Mutating a nanobody against a STAS/SEC14 domain-containing protein

The target is a STAS/SEC14 domain-containing protein from Flavobacteriaceae: MEKVYSLNFGNLIFYENYVVSIVNEGVEFKKEENDVLLQIARKHFGNIPYGFISYRMYSYSVDPMVYKESSQEENIKAIAIVSSKEVNNLSFEIEKLFFSKELQHFEQLDEAVNWIKNILDSYRPKKAI

The starting binder is a nanobody, numbered sequentially along its chain: QVQLQESGGGLVQAGGSLRLSCAASGNTSSISRMGWYRQAPGKERELVASILIVGFPYYADSVKGRFTISRDNAKNTVYLQMNSLKPEDTAVYYCAAVLKGSVVNYPDWNVENTYWGQGTQVTVSS

Here is the predicted structure of the unmutated complex.
């Protein structure tokens, strides 16, 4: 954990190469909220490839057009959705249509973190060490 | 306004345990995270552990595996379970609450938008 933003719509918890987003109960997550999130992520990661974890702890709504905007972010390499509830297959398929990169659902956060780290390993420069 | 009340400090032998408690009162809905800082004589105040209202604990490297932070949201109370205590853990321990709209850089200390308790002495004898 490197940096935390406690915003009016939720919390953004930044790690070395991924961010965890926890949206507050009852929020309508739309373009305005996503623009703030992406601006902060660009400032934090710069040109570093990173993963995004939506940790769905509360009930909130997401405008699916947000995923289309997020898919245009060159440095977002994967999105993980974490929920302890069973994911509706139709809702997941709709979200996949709007996101052109790797998108996956998990029940546990550690599974999502491991999956993201595996994807990001393919983007490491060969002489990074 | 947020008020913080610490308890649970004291004298303990090396290898022993203590549990600190910090109860928040006042405008507690404005709190985004709570944590524990410590200050030994002649040293700067340092972050020990913190936890967001939604979970996600952070620990300083010097206390990882020995200390555990937890939160009871219904009581607006944070706990620090301190195990395997060492003489170097001797300090005044301060509870801190950080308000919503804040940005925190770990392990950096952010004084703005932070409320502090009065502190509780922890003394670990060799």
């Amino acid at each position: 954990m490197e940096k935390v933003y406690s915003l009016n719509f939720g919390n953004l918890i930044f790690y070395e190469n991924y961010v965890v987003s926890i949206v507050n109960e009852g929020v309508e997550f739309k373009k305005e909220e996503n623009d703030v999130l992406l601006q902060i992520a660009r400032k934090h990661f710069g040109n570093i490839p990173y993963g995004f974890i939506s940790y769905r702890m509360y009930s909130y709504s997401v405008d699916p057009m947000v995923y289309k905007e997020s898919s245009q972010e060159e440095n977002i390499k994967a999105i993980a959705i974490v929920s302890s509830k069973e994911v509706n297959n139709l809702s997941f398929e709709i979200e996949k249509l709007f996101f052109s990169k790797e998108l996956q659902h998990f029940e546990q956060l550690d599974e999502a973190v491991n999956w993201i780290k595996n994807i990001l390993d393919s983007y490491r420069p060969k002489k990074a060490i | 306004q947020v008020q913080l009340q610490e308890s649970g400090g004291g004298l303990v032998q090396a290898g022993g345990s203590l549990r600190l408690s910090c109860a928040a009162s006042g405008n507690t809905s404005s709190i985004s995270r709570m944590g524990w800082y410590r200050q030994a004589p002649g040293k700067e105040r340092e972050l020990v552990a913190s936890i967001l209202i939604v979970g996600f604990p952070y620990y300083a490297d010097s206390v990882k595996g020995r200390f555990t932070i937890s939160r009871d949201n219904a009581k607006n109370t944070v706990y620090l379970q301190m195990n395997s205590l060492k003489p170097e853990d001797t300090a005044v321990y301060y509870c801190a609450a950080v308000l919503k709209g804040s940005v925190v850089n770990y392990p950096d200390w952010n004084v703005e938008n932070t409320y502090w308790g009065q502190g509780t002495q922890v003394t670990v004898s060799s």

All structures and changes in binding described here are computational predictions, unconfirmed by measurement.

Does giving the binder threonine in place of Val54 and arginine in place of Tyr106 reduce its predicted affinity? Yes, it does. In CDR2, Val54 rests against the target's Ile22, Met57 and Tyr58, and threonine keeps only the last two. In CDR3, Tyr106 lies against the target's Met1, Glu2 and Val4 and makes a backbone hydrogen bond to Glu2, whereas arginine finds no lasting contact. The binder also shifts, so the loss is hard to assign. The starting design remains the running best.

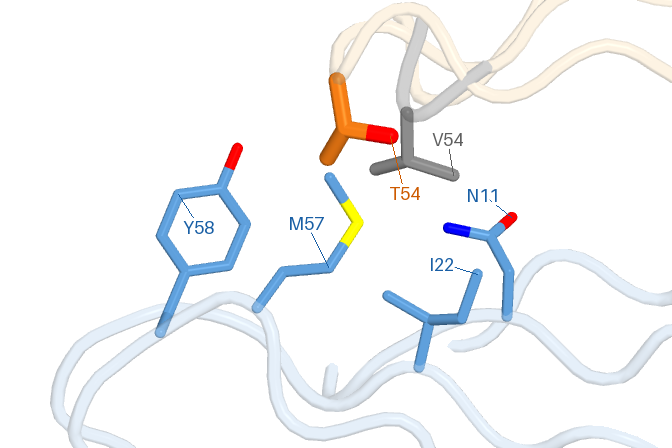
Threonine in place of Val54 near the target's Ile22, Met57 and Tyr58, with the old side chain gray, the new one orange and target residues blue. Dashes in these pictures mark polar contacts in a single prediction; some don't hold up in repeat predictions, and the text doesn't count them.

Is the binder predicted to hold more tightly or more loosely with phenylalanine in place of Leu52 and threonine in place of Val54? Far more loosely, and no reliable bound structure emerges. Leu52, in CDR2, normally sits against the target's Val4 and Ile13. A rigid ring may fit poorly there, though this round cannot separate the two mutations.

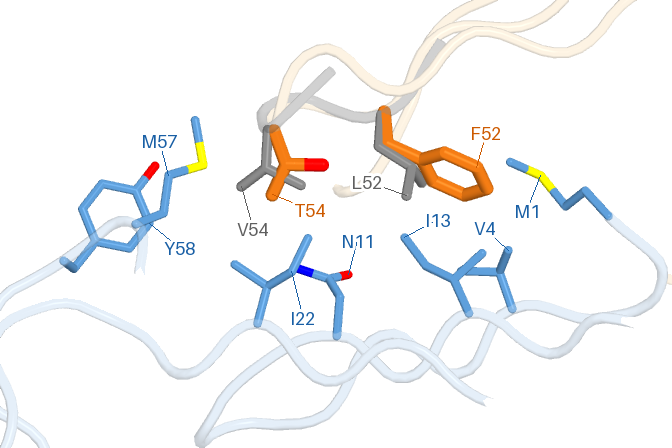
Phenylalanine 52 and threonine 54, overlaid on the earlier pose, near the target's Val4, Ile13, Ile22 and Met57.

Is a colleague right to expect poorer binding with aspartate in place of Asn105 and arginine in place of Tyr106? Yes, predicted binding is much poorer. Asn105, in CDR3, touches and hydrogen-bonds to the target's Lys3. Aspartate might seem a natural partner for lysine, but the model cannot place this variant with confidence, so there is no evidence of a salt bridge.

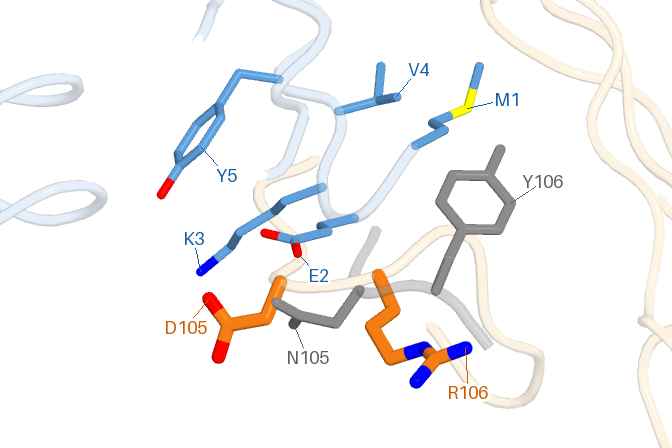
Aspartate 105 and arginine 106, overlaid on the earlier pose, beside the target's Met1 through Tyr5.

Does phenylalanine in place of Leu52, with aspartate in place of Asn105, lower the modelled affinity? Yes, sharply, and the binding position is again uncertain. The pair alters both the CDR2 contact with the target's Val4 and Ile13 and the CDR3 contact with its Lys3. Each mutation has now appeared in two losing pairs, but neither has been tried alone.

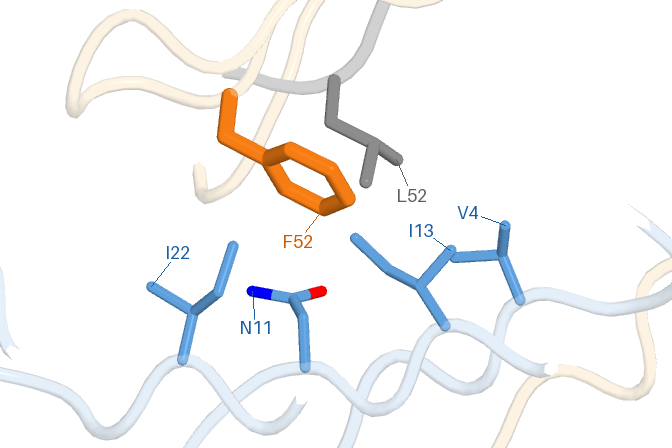
Phenylalanine in place of Leu52, with the target's Val4, Asn11, Ile13 and Ile22.

Would leucine in place of Pro57 and serine in place of Gly101 tighten or loosen predicted binding? They loosen it. Pro57, in CDR2, only grazes the target's Met1, and leucine makes no stable contact. Gly101, in CDR3, forms a backbone hydrogen bond with the target's Ser6, while serine bonds to Asn8 instead. The binder moves, and its Tyr106 loses the target's Val4. Glycine and proline both shape a backbone, so altered loop geometry is a plausible cause.

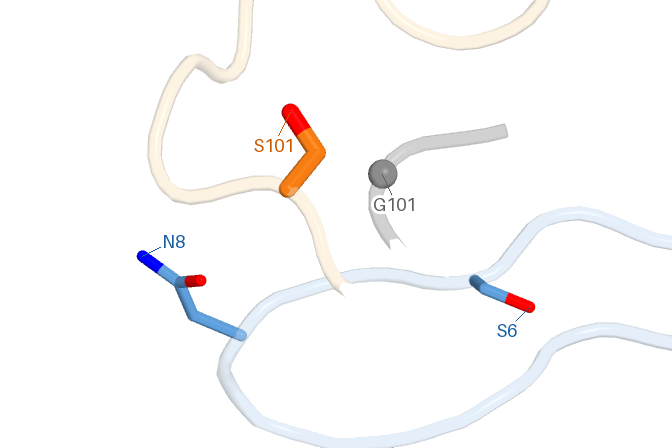
Serine in place of Gly101, with the target's Ser6 and Asn8.

Is it true that methionine in place of Phe56 and leucine in place of Val104 weaken predicted binding? Yes, greatly, leaving no trustworthy pose. Phe56, in CDR2, nestles among the target's Ile13, Val20, Ile22, Tyr55 and Leu109, a hydrophobic patch well suited to a ring. Val104, in CDR3, pairs its backbone with the target's Val4. Both replacements are hydrophobic but differently shaped, and leucine favors an extended strand less than valine does.

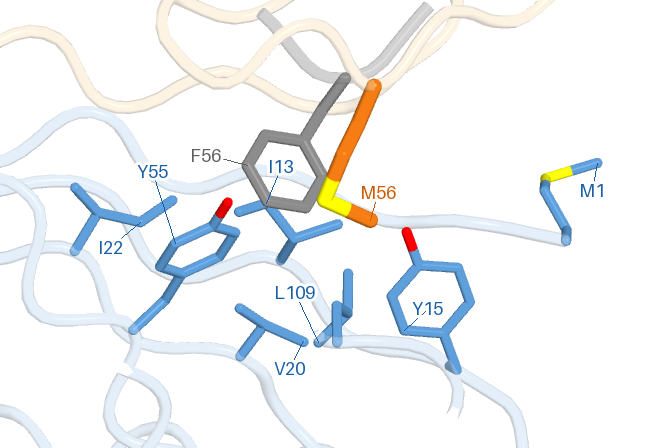
Methionine in place of Phe56, among the target's Ile13, Val20, Ile22, Tyr55 and Leu109.

Does the computed affinity drop with glutamine in place of Leu52 and aspartate in place of Tyr106? Yes, steeply, and no dependable complex is found. Both original side chains lean on the target's Val4, which polar replacements would probably cover poorly. Aspartate could also be repelled by the target's Glu2.

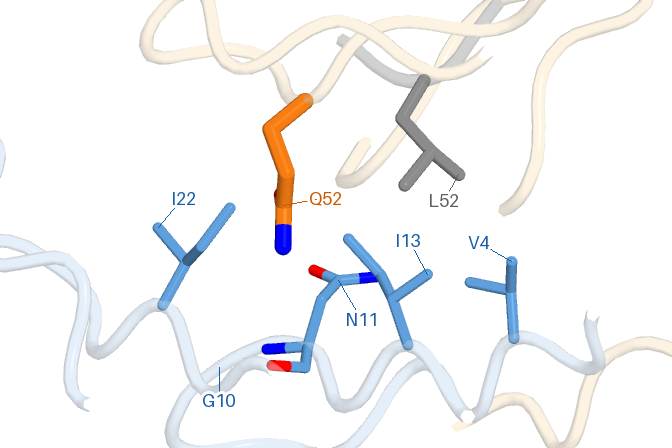
Glutamine in place of Leu52, near the target's Val4, Asn11, Ile13 and Ile22.

Is predicted binding tighter or looser with glycine in place of Phe56 and phenylalanine in place of Tyr58? Much looser, with no convincing placement on the target. The binder's Tyr58, a CDR2 residue touching the target's Met1, gives up only a hydroxyl. Glycine removes the whole ring from the hydrophobic patch, making it the likelier, though unproven, cause.

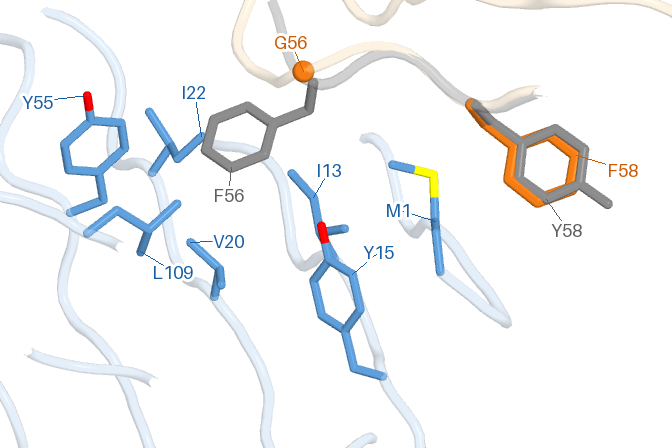
Glycine 56 and phenylalanine 58, overlaid on the earlier pose, near the target's Met1, Ile13, Ile22, Tyr55 and Leu109.

Should we expect poorer binding from aspartate in place of Val104 and lysine in place of Asn105? Yes, the prediction is far worse and the pose is unresolved. The original residues hydrogen-bond to the target's Val4 and Lys3 respectively. Aspartate is a poor strand former, and lysine would bring a positive charge beside Lys3, so either could unsettle this pairing.

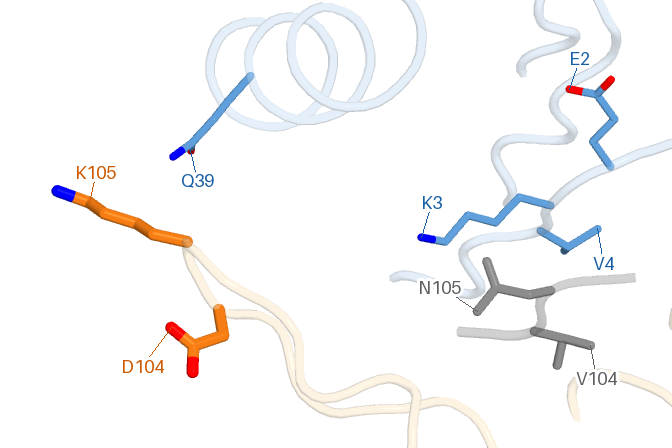
Aspartate 104 and lysine 105, overlaid on the earlier pose, beside the target's Glu2, Lys3 and Val4.

Does isoleucine in place of Arg33, with threonine in place of Val54, reduce predicted affinity? No, it raises it, and this variant becomes the running best. Arg33, in CDR1, has no lasting contact, whereas isoleucine lays a hydrophobic side chain against the target's Val4. Thr54 still touches the target's Ile22 and Tyr58, lets go of Met57 and adds a hydrogen bond with Tyr58 involving the backbone. Threonine 54 also appeared in two losing pairs, so its companion mutation seems to matter.

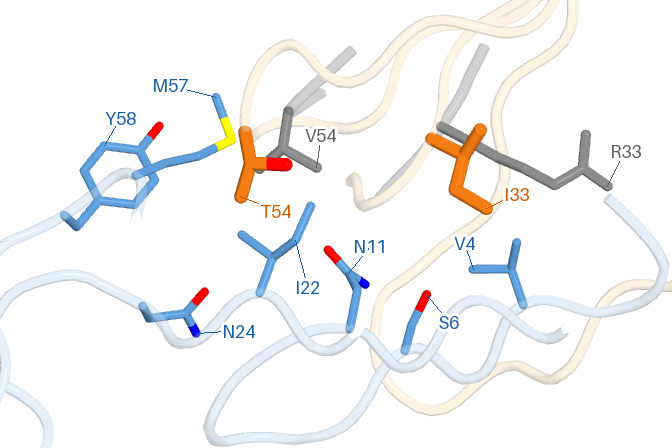
Isoleucine in place of Arg33 and threonine in place of Val54, with the target's Val4, Ile22, Met57 and Tyr58.

With methionine in place of Leu52 and alanine in place of Tyr106, is the modelled grip tighter or looser than that of the running best? Far looser. Methionine keeps the target's Asn11 and Ile13 but trades Val4 for Ile22. Alanine preserves the backbone bond to the target's Glu2, yet packs only against Met1. The binder's Ile33 also leaves Val4, so uncovering that hydrophobic residue may explain the loss.

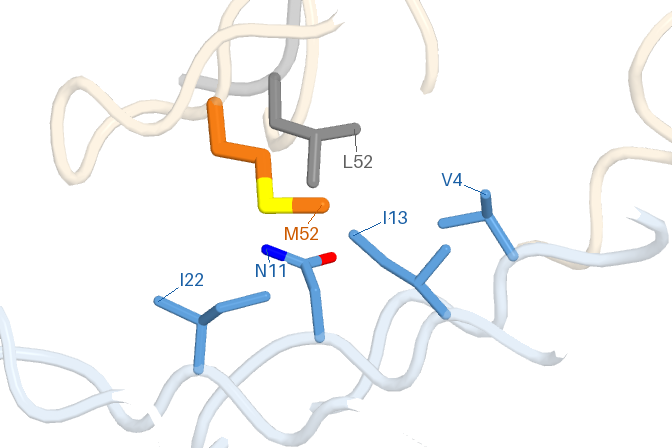
Methionine in place of Leu52, with the target's Val4, Asn11, Ile13 and Ile22.

Is it true that arginine in place of Tyr106 and asparagine in place of Val111 make predicted binding poorer? No, it is stronger, and this becomes the running best. Arginine retains the backbone bond and the packing with the target's Glu2 and Val4, adding a salt bridge to Glu2 and a hydrogen bond to Tyr15. The binder's Ser32 gains a hydrogen bond to the target's Asn11, while Ile33 loses Val4.

Position 111, in CDR3, has no consistent target contact before or after, although it could act indirectly. Arginine 106 featured in two earlier losses, so any benefit apparently depends on the surrounding sequence.

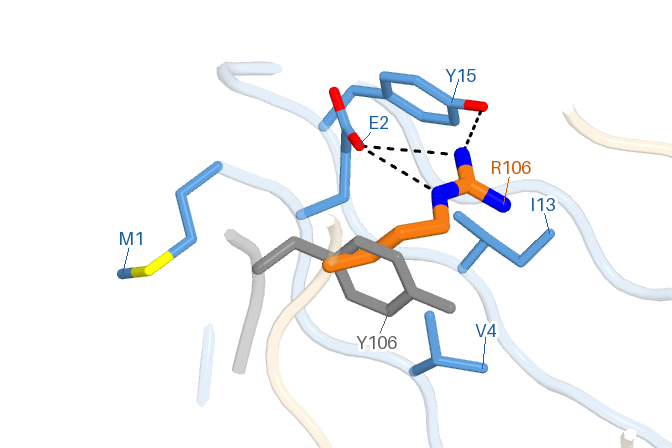
Arginine in place of Tyr106, with the target's Glu2, Val4 and Tyr15.

Does methionine in place of Phe56, with lysine in place of Ser102, cut the predicted affinity? Yes, it does. Methionine still reaches the target's Ile22, Tyr55 and Met57 but misses Ile13 and Leu109. Lysine, in CDR3, keeps serine's backbone bond to the target's Ser6. Incomplete filling of the hydrophobic patch is a reasonable inference, consistent with both earlier replacements of Phe56.

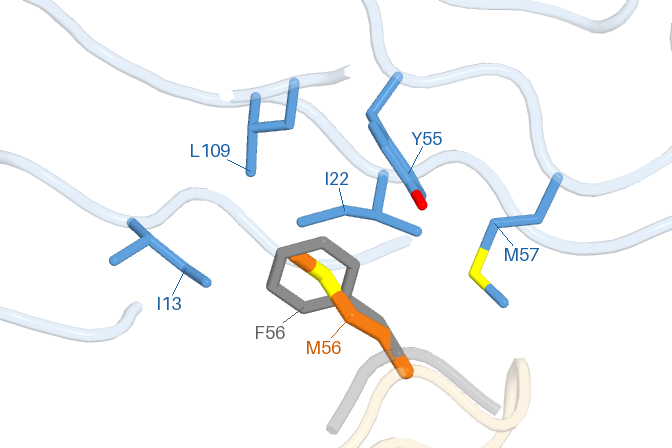
Methionine in place of Phe56, with the target's Ile13, Ile22, Tyr55, Met57 and Leu109.

Do tyrosine in place of Leu52 and tyrosine in place of Arg106 give tighter or looser computed binding? Looser. Tyr52 keeps leucine's contacts with the target's Asn11 and Ile22 and adds Ile13. Tyr106 retains the backbone bond and touches the target's Val4, but forfeits the salt bridge to Glu2 and the hydrogen bond to Tyr15. Those polar links may matter more than the added packing.

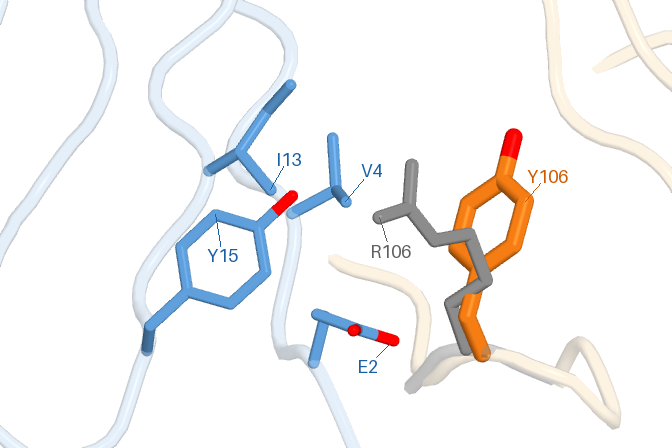
Tyrosine in place of Arg106, with the target's Glu2, Val4, Ile13 and Tyr15.

Would a colleague be right to predict poorer binding with valine in place of Gly55 and aspartate in place of Tyr58? Yes, by a wide margin. In CDR2, Gly55 just brushes the target's Met57, while valine presses against both Tyr55 and Met57. The binder's Tyr58 skims the target's Glu2, and aspartate touches Met1 instead. Elsewhere, the binder's Leu52 and Thr54 lose the target's Ile22 and Ser32 loses its bond to Asn11, though other packing appears. These mixed changes do not readily explain so large a drop.

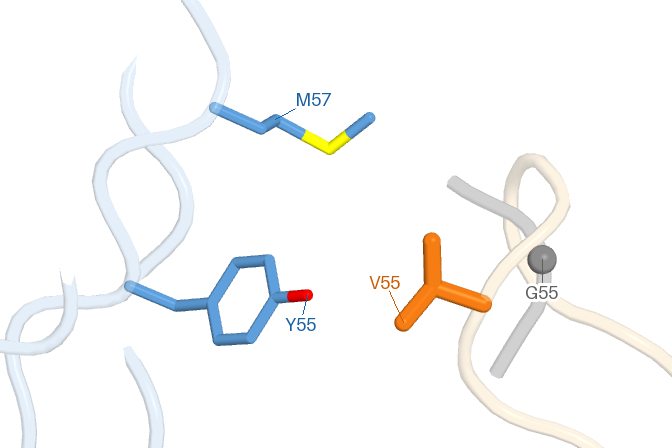
Valine in place of Gly55 beside the target's Tyr55 and Met57, with the old binder overlaid on the new pose.

Does phenylalanine in place of Leu52, with leucine in place of Arg106, diminish predicted affinity? Yes, severely, and no credible pose remains. Leucine cannot reproduce arginine's polar bonds with the target's Glu2 and Tyr15. Phenylalanine 52, which would sit by the target's Asn11 and Ile22, has now been part of three heavily losing pairs.

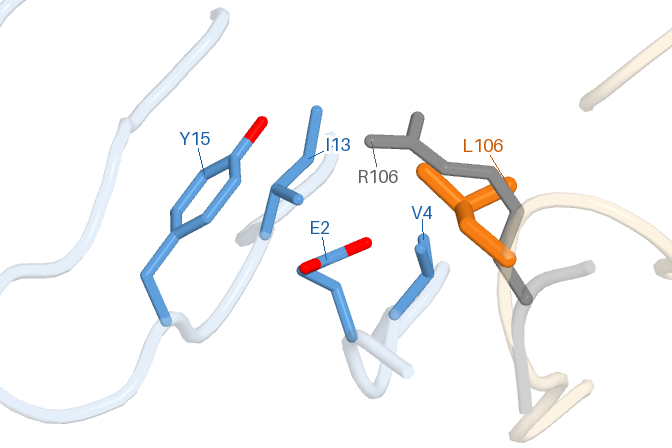
Leucine in place of Arg106, with the target's Glu2, Val4, Ile13 and Tyr15.

Is binding expected to be tighter or looser with lysine in place of Leu52 and serine in place of Thr54? Much looser, and the model settles on no reliable arrangement. Both original residues pack against the target's Ile22, and Thr54 also meets Asn24 and Met57. Lysine brings charge to this largely hydrophobic spot and serine removes a methyl group, so either could weaken the fit.

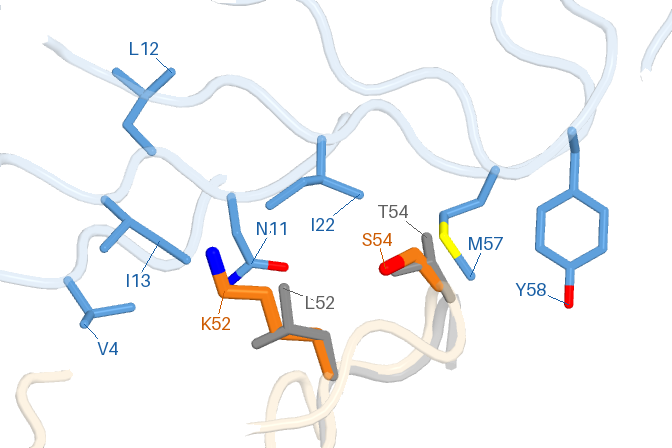
Lysine 52 and serine 54, overlaid on the earlier pose, near the target's Asn11, Ile22, Met57 and Tyr58.

The best design overall carries Ile33, Thr54, Arg106 and Asn111. It is predicted to bind far better than the starting design, with moderate confidence in its interface. Its sequence is: QVQLQESGGGLVQAGGSLRLSCAASGNTSSISIMGWYRQAPGKERELVASILITGFPYYADSVKGRFTISRDNAKNTVYLQMNSLKPEDTAVYYCAAVLKGSVVNRPDWNNENTYWGQGTQVTVSS

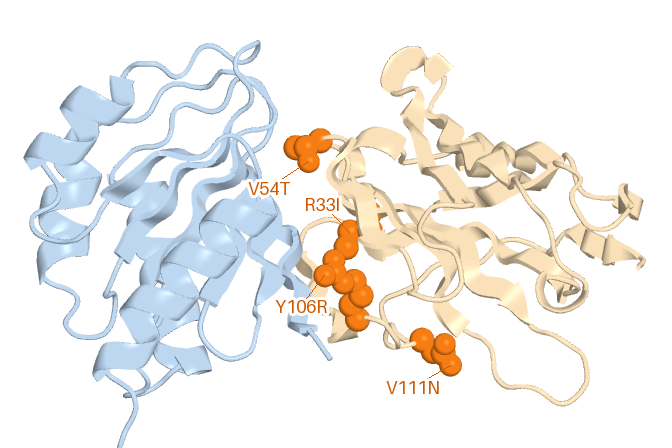
The whole final complex, with the target pale blue, the binder pale orange and the side chains that differ from the start as orange spheres.

Every round changes two residues, so preferences at single positions remain inferences. The predictions favor a CDR3 that runs along the target's first strand, with backbone bonds from Gly101 and Ser102 to Ser6, from Val104 to Val4, and from Arg106 to Glu2. Along this stretch they favor valine at 103 against the target's Lys3 and Tyr5, strand-forming valine at 104 and neutral asparagine at 105 bonded to Lys3. Alongside Ile33, Thr54 and Asn111, they favor arginine at 106, long enough to cover the target's Val4 and bond with Glu2 and Tyr15.

In CDR2, the predictions favor phenylalanine at 56 to fill the target's patch of Ile13, Ile22, Tyr55, Met57 and Leu109, supported by leucine at 52 and threonine at 54. In CDR1, Ser32 adds hydrogen bonds to the target's Ser6 and Asn11. Ile33 and Asn111 arrive in winning pairs but have no steady target contact in the final model.

The predictions argue against replacing the ring at 56, putting aromatic or polar residues at 52, placing charges at 104 or 105, or using a short or acidic side chain at 106. They also suggest leaving Gly55, Pro57, Tyr58 and Gly101 of the binder alone, since every pair that altered one of them fared worse.